The target is a DUF1851 domain-containing protein from Hymenobacter.

Target sequence: MFTRLLTRFPDYTIVEKPTSEQLARYRDHIPAEMIEIWEQYGFGVFCDGYLKVVNPDDYTDLLAETYQLISTPSSAPPIVLFATGMGDLLVWEMGYLALIDYRHGETSIVAKNFTLLFRNLADGGETLEEEFAWLPYPTACKQLGEPAYDECFGYVPLLALGGPEKVEHLQKVKLREHIALIAEFTGLLER

Starting minibinder: DKPKGIKKVIDAILKILGKMSNIDELDPFFDAIEVIFKAIIDKKDRKSYVRSSRSIIDNPEFRRSVKSKKNERKLLILLEALIQLLVIIIED

Predicted complex (target, then binder):
């Protein structure tokens, strides 16, 4: 399914390749399909800057500072696998892909496997527009240019500070730092 | 709720400043404050001053002047917070 998504969005830019140590460390903690994607395509960005295959090691501290982690012997910690051009994180948690929508301070389960995720992105329907905030994204790209791997579109002022949710209030911002700033006002988001 | 938003951003800035370990790496933040101050006094095009503040982040000299990865991240958060403050003040 990832290869079919790449056929539709062939603009994949490789930013970094995983090390053998990293692949071994994650192999038993995320689905084999994700390990295969990392081996073949590495970490990178595609879908007009929207979908980022991220290095989870770059997001571990950020996630711990912004999201309520489950720390029980029976549950693995969430692992950040993707980020979006609208500043969302997609985490592998308890056998599901969860979306952390920092803009609205919300979390949701968006897919139970990567096949569903990639189908939803490829289909580009109402689910993509509502769950992944896709509707403002093409307009923001036209006005501001595509976000780089370390960038996203963020509302200025923040929605958490009362800013209006309108495309003309989007700016190109640093992805991880924007999320960290939002969390200063929302506190830890809950599952 | 403009006064509450301004206080919240100022409180966040002060919190992050208190966590930084190297004051010399704050020079880009103080440059951005100067731009904000000029924007308020001169009443010039607000978008121009916001772009000037953001261009500090993209300056290659910024990357060379910040030695700590942790301080670089905090500085980027501070610059974004300052832009939030500017936009809230300008939009009244």
């Amino acid at each position: 399914m990832f290869t079919r998504l790449l056929t539709r969005f062939p603009d994949y830019t490789i930013v970094e390749k995983p090390t053998s140590e990293q692949l071994a460390r994650y192999r038993d903690h995320i689905p084999a399909e994700m390990i295969e994607i990392w081996e073949q395509y590495g970490f990178g960005v595609f879908c007009d800057g929207y979908l980022k295959v991220v290095n989870p090691d770059d997001y571990t501290d950020l996630l711990a500072e912004t999201y309520q982690l489950i720390s029980t012997p029976s549950s693995a910690p969430p692992i950040v696998l993707f980020a979006t051009g609208m500043g969302d994180l997609l985490v592998w948690e308890m056998g599901y892909l969860a979306l952390i929508d920092y803009r609205h301070g919300e979390t949701s389960i968006v897919a139970k496997n990567f096949t569903l995720l990639f189908r939803n992105l490829a289909d580009g329907g109402e689910t993509l527009e509502e769950e992944f905030a896709w509707l403002p994204y093409p307009t923001a790209c036209k006005q501001l240019g595509e976000p780089a791997y370390d960038e996203c579109f963020g509302y200025v002022p923040l929605l958490a500070l009362g800013g209006p949710e309108k495309v003309e209030h989007l700016q190109k911002v640093k992805l991880r730092e924007h999320i960290a700033l939002i969390a200063e006002f929302t506190g830890l988001l809950e599952r | 709720d403009k006064p509450k938003g301004i206080k919240k951003v100022i409180d966040a800035i002060l919190k992050i400043l208190g966590k930084m370990s190297n004051i010399d790496e704050l020079d880009p933040f103080f440059d951005a404050i100067e731009v904000i101050f000029k924007a308020i006094i001169d009443k010039k095009d607000r978008k121009s001053y916001v772009r000037s503040s953001r261009s500090i982040i993209d300056n290659p000299e910024f990357r060379r002047s910040v030695k700590s990865k942790k301080n670089e991240r905090k500085l980027l958060i501070l610059l974004e917070a300052l832009i939030q403050l500017l936009v809230i003040i300008i939009e009244d």

Every structure and binding change described here comes from a computer prediction, not a lab measurement.

## Mutant 1: positions 12, 15, 73 and 91

Are the binder edits A12->F, K15->T, R73->V and E91->D harmful or helpful? Very harmful, the prediction says. F12 reaches the target's L181 and E184 as well as F185, but T15 and V73 give up salt bridges to the target's E184 and E65, which may outweigh that gain. D91 stays at the fringe.

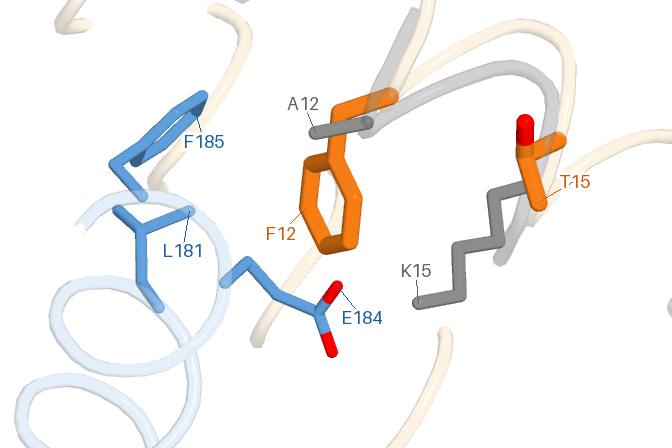
A12->F and K15->T near L181, E184 and F185, with old side chains gray, new ones orange and target residues blue. Here and below, any dashes link polar atoms that lie close in one sampled model; the discussion ignores those that don't recur across predictions.

## Mutant 2: positions 53, 70, 76 and 86

Suppose S53->L, K70->E, L76->I and L86->I were present. Would this be a poorer binder? No, a better one is predicted, and all four edits carry forward into the best design so far. Only I76 consistently meets the target, adding K174 to the E177 contact that leucine made. Its branched shape may fit better, though the other edits could help indirectly.

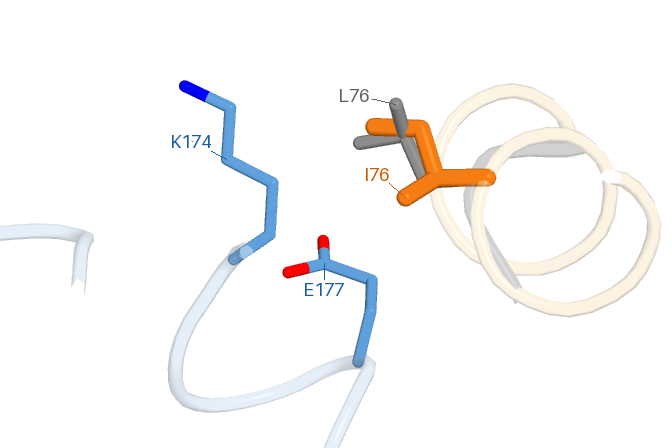
L76->I beside the target's K174 and E177.

## Mutant 3: positions 8 and 77

Assume K8->L and I77->D were introduced. Is binding predicted to drop? Yes, sharply, and the binder can no longer be placed reliably. K8 had rested against the target's L161 and F185, and I77 against E177, A180 and L181. Aspartate is the likelier culprit, bringing negative charge to a greasy patch beside a glutamate.

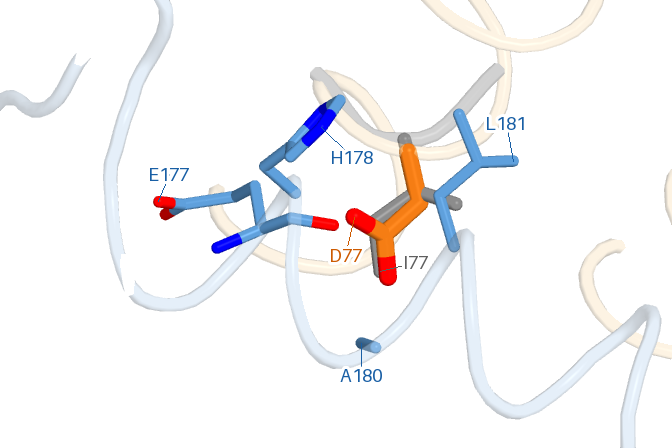
I77->D near the target's E177, A180 and L181.

## Mutant 4: positions 8, 12, 76 and 88

Are K8->N, A12->L, I76->V and I88->D harmful or helpful? Apparently very harmful to predicted binding. L12 adds the target's E184 and V76 keeps its partners, but the shorter N8 loses L161, and D88 abandons a faint touch on P157 and L161. The binder's V9 and I77 also shed hydrophobic contacts, suggesting a looser fit overall.

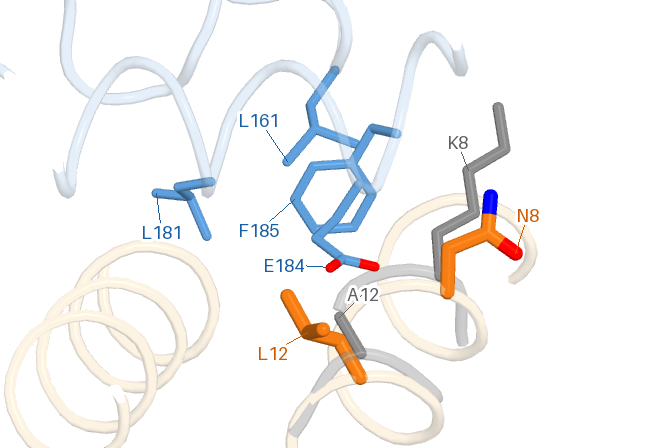
A12->L and K8->N near the target's L161, E184 and F185.

## Mutant 5: positions 54, 77, 81 and 84

With R54->F, I77->L, A81->L and Q84->S, would this be a poorer binder? Yes, a much poorer one in the model. F54 and L81 find new hydrophobic contacts, while L77 loses the target's A180. Two hydrogen bonds also vanish, from binder R54 to target Q171 and from binder Q84 to the target's L158 backbone. A new one, from binder E80 to target H178, seems not to compensate.

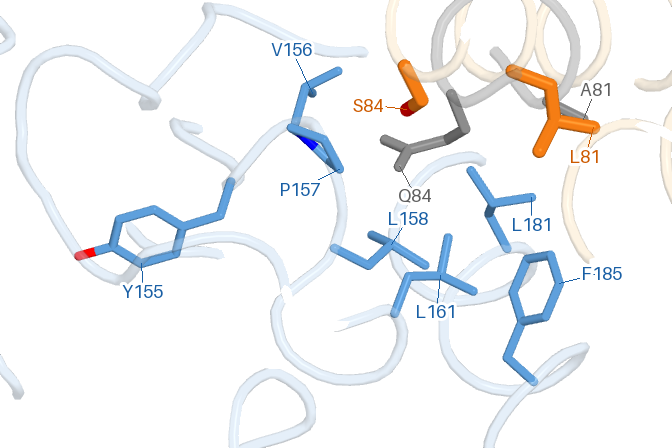
Q84->S and A81->L near the target's P157, L158, L181 and F185.

## Mutant 6: positions 9, 12, 15 and 73

Is binding predicted to drop with V9->I, A12->T, K15->F and R73->K? Yes, it is predicted to fall. I9 keeps the target's L161 and F185, and T12 adds E184. But F15 cannot form the salt bridge to the target's E184, and K73, though still positive, loses the one to E65. Those lost charge pairs may explain the decline.

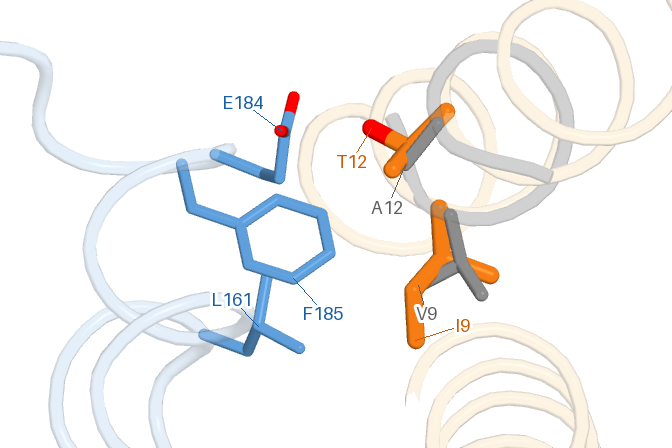
V9->I and A12->T near the target's L161, E184 and F185.

## Mutant 7: positions 9, 54, 58 and 84

Do V9->K, R54->I, D58->R and Q84->V harm or help? They harm predicted binding badly, leaving no trustworthy complex. D58->R removes a like-charge pairing with the target's E151. However, K9 puts a charge where valine met the target's L161 and F185, and neither I54 nor V84 has a side chain that can hydrogen bond.

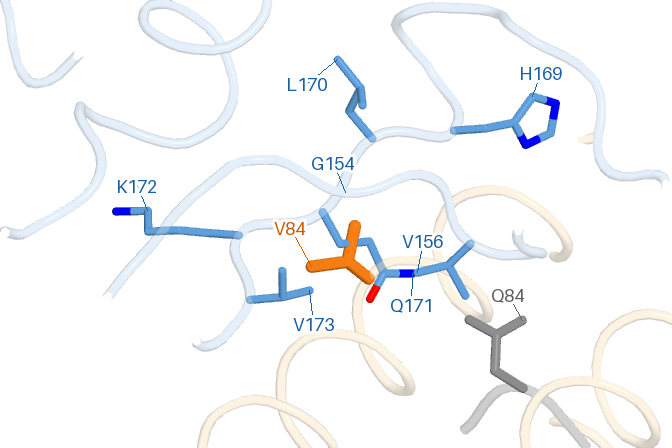
Q84->V, overlaid on the earlier design's pose, near the target's V156, Q171 and V173.

## Mutant 8: positions 8 and 80

Suppose K8->V and E80->W were present. Would binding suffer? Yes, the model makes this a poorer binder. W80 adds the target's V156 to the existing V173 contact, but the short V8 loses L161. The binder's R54 also lets go of the target's Q171, perhaps displaced by the bulky tryptophan.

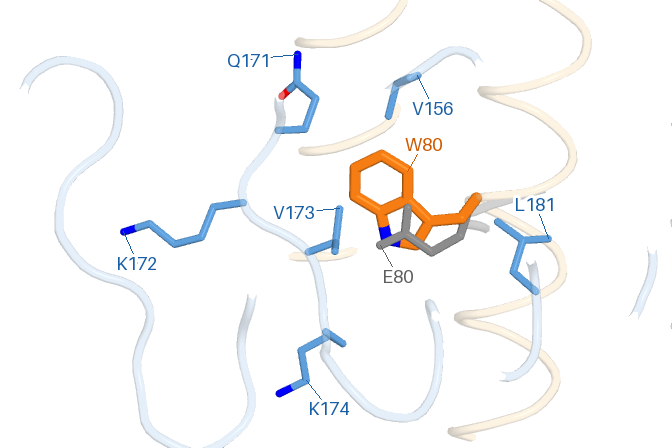
E80->W near the target's V156, Q171 and V173.

## Mutant 9: positions 12, 15, 76 and 77

Assume A12->W, K15->N, I76->Q and I77->N were introduced. Is binding predicted to drop? Yes, steeply, with no dependable binding arrangement. Two isoleucines lying against the target's helix around E177 turn polar, position 15 loses the charge that paired with the target's E184, and W12 may crowd its F185. Any of these could contribute.

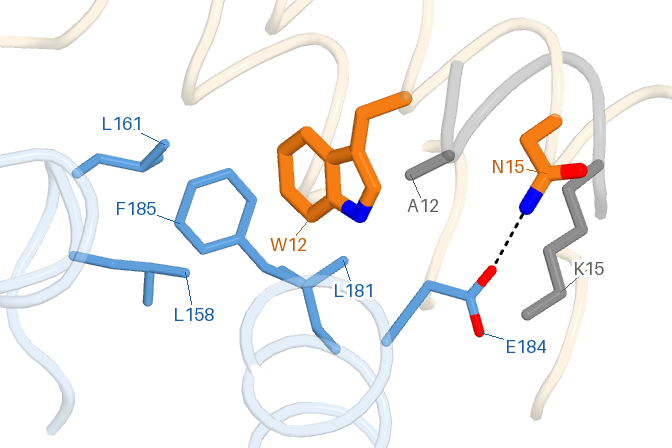
A12->W and K15->N near the target's L181, E184 and F185.

## Mutant 10: positions 54 and 58

Are R54->E and D58->P harmful or helpful? Harmful, according to the prediction. Neither new residue keeps a hold on the target. Removing D58 should ease repulsion from the target's E151, but the hydrogen bond to its Q171 is lost, and proline may distort the binder's third helix.

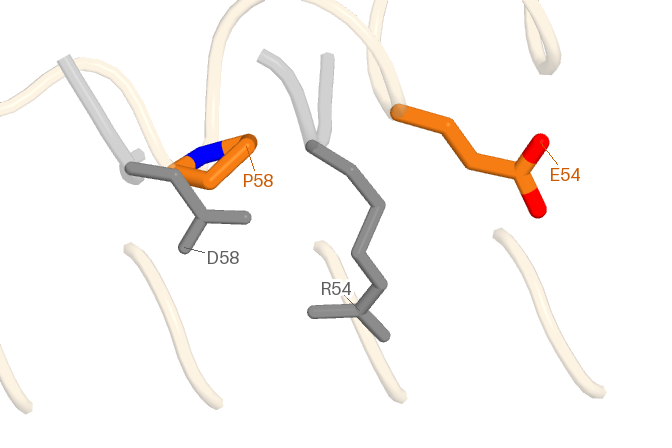
R54->E and D58->P, with the old binder overlaid on the new pose and no target residue near enough to draw.

## Mutant 11: positions 9 and 77

Would V9->A and I77->F make this a poorer binder? Yes, far poorer by prediction. The smaller A9 loses the target's L161, while F77 trades E177 for E184, and the binder's A12 parts from the target's F185. Both positions remain hydrophobic, so size and shape seem to matter too.

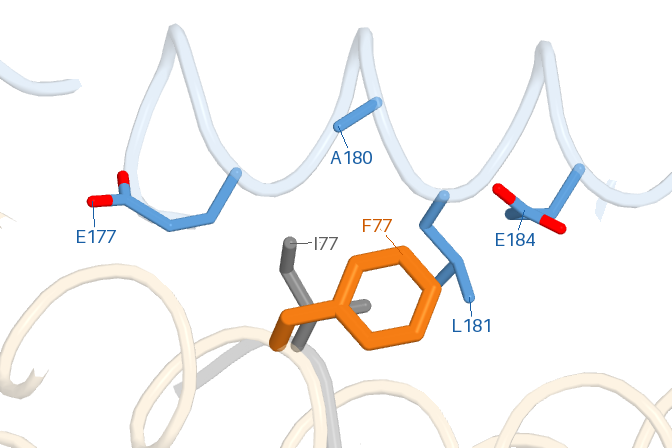
I77->F near the target's E177, A180, L181 and E184.

## Mutant 12: positions 8, 58, 84 and 88

Is binding predicted to drop with K8->R, D58->E, Q84->N and I88->L? No, it is predicted to stay about level, and the edits are not kept. R8 retains lysine's contacts and adds hydrogen bonds to the target's backbone at A160 and F185. N84 touches less of the target but preserves the bond to its L158 backbone. L88 meets the target's P157, and E58 makes no lasting contact. Conserved chemistry probably explains the tolerance.

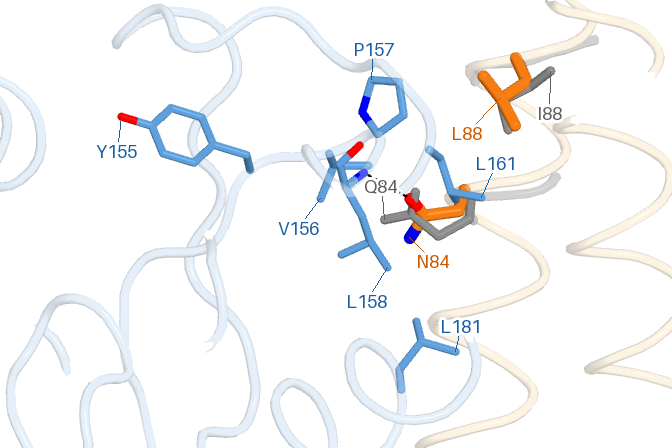
Q84->N and I88->L near the target's P157, L158 and L161.

## Mutant 13: positions 12, 63, 73 and 84

Are A12->F, R63->Y, R73->M and Q84->K harmful or helpful? Strongly harmful in the model, which finds no convincing placement. Y63 removes a positive charge near the target's K174, but M73 cannot form the salt bridge to its E65. F12 adds bulk by the target's F185, and K84 brings charge to the hydrophobic loop around its L158.

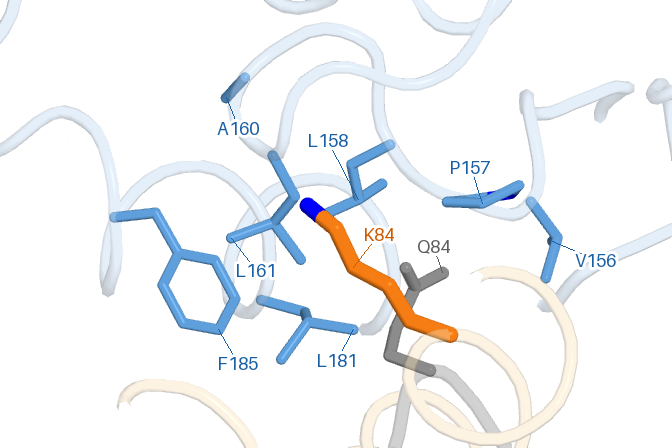
Q84->K, overlaid on the earlier design's pose, near the target's P157, L158 and L161.

## Mutant 14: positions 5 and 80

Suppose G5->A and E80->D were present. Would this be a poorer binder? No, a better one is predicted, and both edits join the best design so far. Alanine's methyl group firms up a faint contact with the target's L161. D80 leaves the target's V173 to hydrogen bond with H178 and touch L181. The binder's A81 and I88 also settle against the target's L181 and P157, respectively. Either edit, or both, could be responsible.

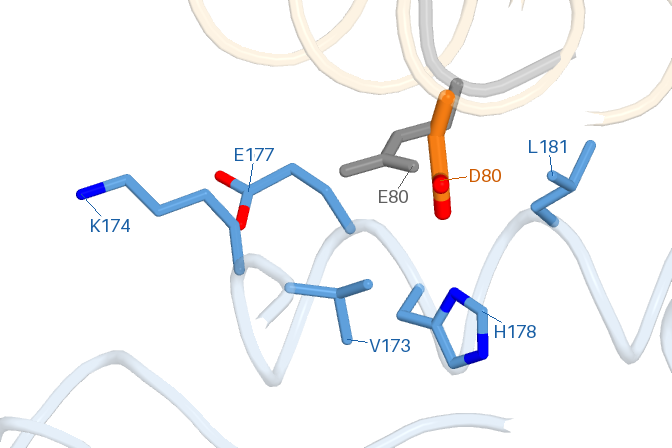
E80->D near the target's V173, H178 and L181.

## Mutant 15: positions 80 and 84

Assume D80->F and Q84->I were introduced. Is binding predicted to drop? Yes, by a wide margin. F80 lies against the target's V173 and K174, and I84 against L158 and L181, but the hydrogen bonds to H178 and the L158 backbone are gone. Greasy contacts appear to be a poor substitute here.

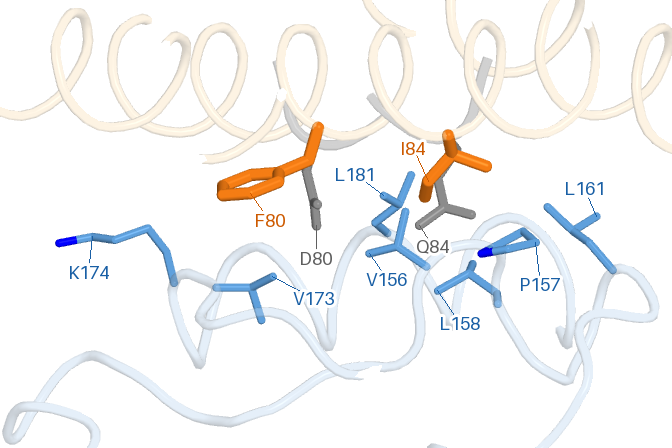
Q84->I and D80->F near the target's L158, V173, K174 and L181.

## Mutant 16: positions 50, 54, 81 and 84

Do V50->K, R54->Y, A81->P and Q84->A harm or help? Predicted binding is badly harmed, and the binder's position becomes uncertain. The first two alter the surface facing the target's Q171. A84 cannot reproduce glutamine's hydrogen bond, and P81 may kink the binder's fifth helix where it meets the target's L181.

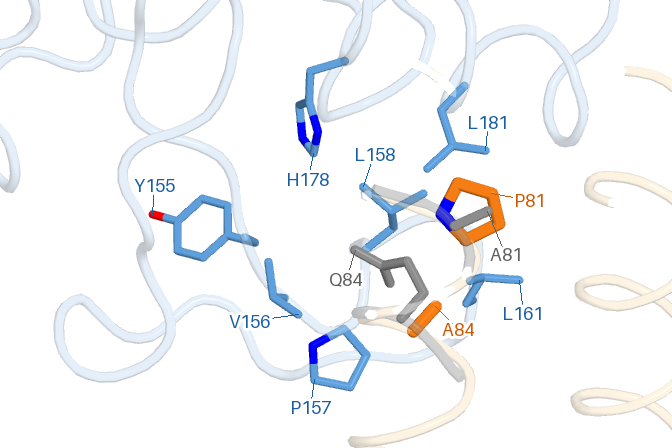
Q84->A and A81->P, overlaid on the earlier design's pose, near the target's L158 and L181.

## Mutant 17: positions 81 and 83

With A81->M and I83->L, would this be a poorer binder? No, it is predicted to be about as good as before, and neither edit is kept. M81 reaches the target's E184 as well as L181, and L83 sits more firmly against V156 and Q171. Meanwhile the binder's I57 and I77 lose the target's K174 and L181, respectively, so gains and losses may cancel.

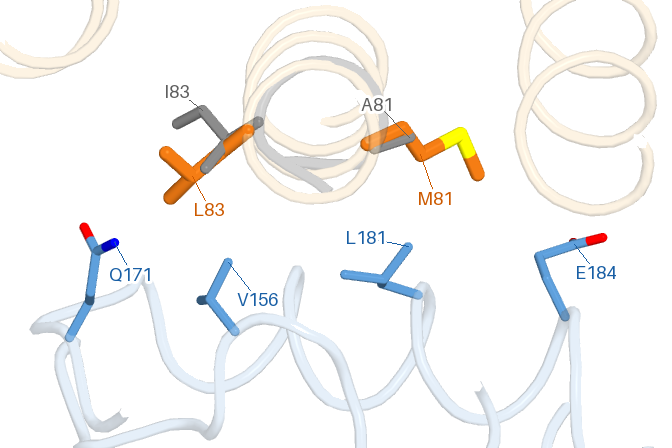
A81->M and I83->L near the target's V156, Q171, L181 and E184.

## The design and its interface

The overall best is mutant 14, carrying G5->A, S53->L, K70->E, L76->I, E80->D and L86->I. It is predicted to bind far better than the starting design, with a confidently modelled interface.

Final sequence: DKPKAIKKVIDAILKILGKMSNIDELDPFFDAIEVIFKAIIDKKDRKSYVRSLRSIIDNPEFRRSVKSKENERKLIILLDALIQLIVIIIED

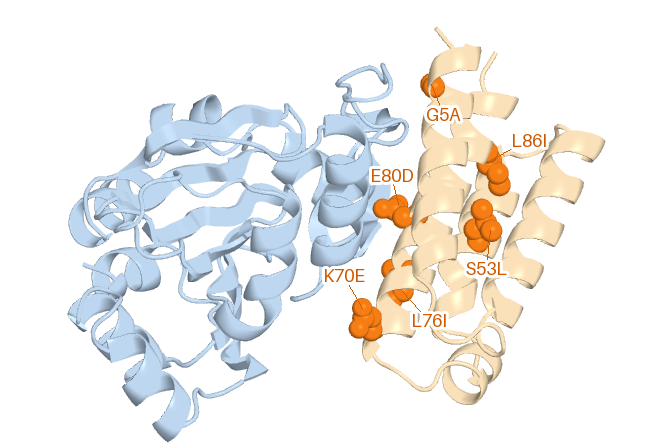
The whole final complex, with the target pale blue, the binder pale orange and side chains that differ from the start as orange spheres.

Since edits always came in groups, preferences at single positions are inferences. The predictions favor compact hydrophobic residues over the target's L161, L181 and F185, supplied by binder A5, V9, A12, I77 and A81, alongside a long lysine or arginine at 8. Binder I76 covers the target's K174 and E177, while V87 and I88 cover its P157.

They also favor well-placed polar partners: binder K15 for the target's E184, R54 for Q171, D80 for H178, and glutamine or possibly asparagine at 84 for the L158 backbone. They argue against trading those partners for hydrophobic bulk, putting charge at 9 or polar groups at 77, introducing aromatics at 12 or 77, and placing proline within the interface helices.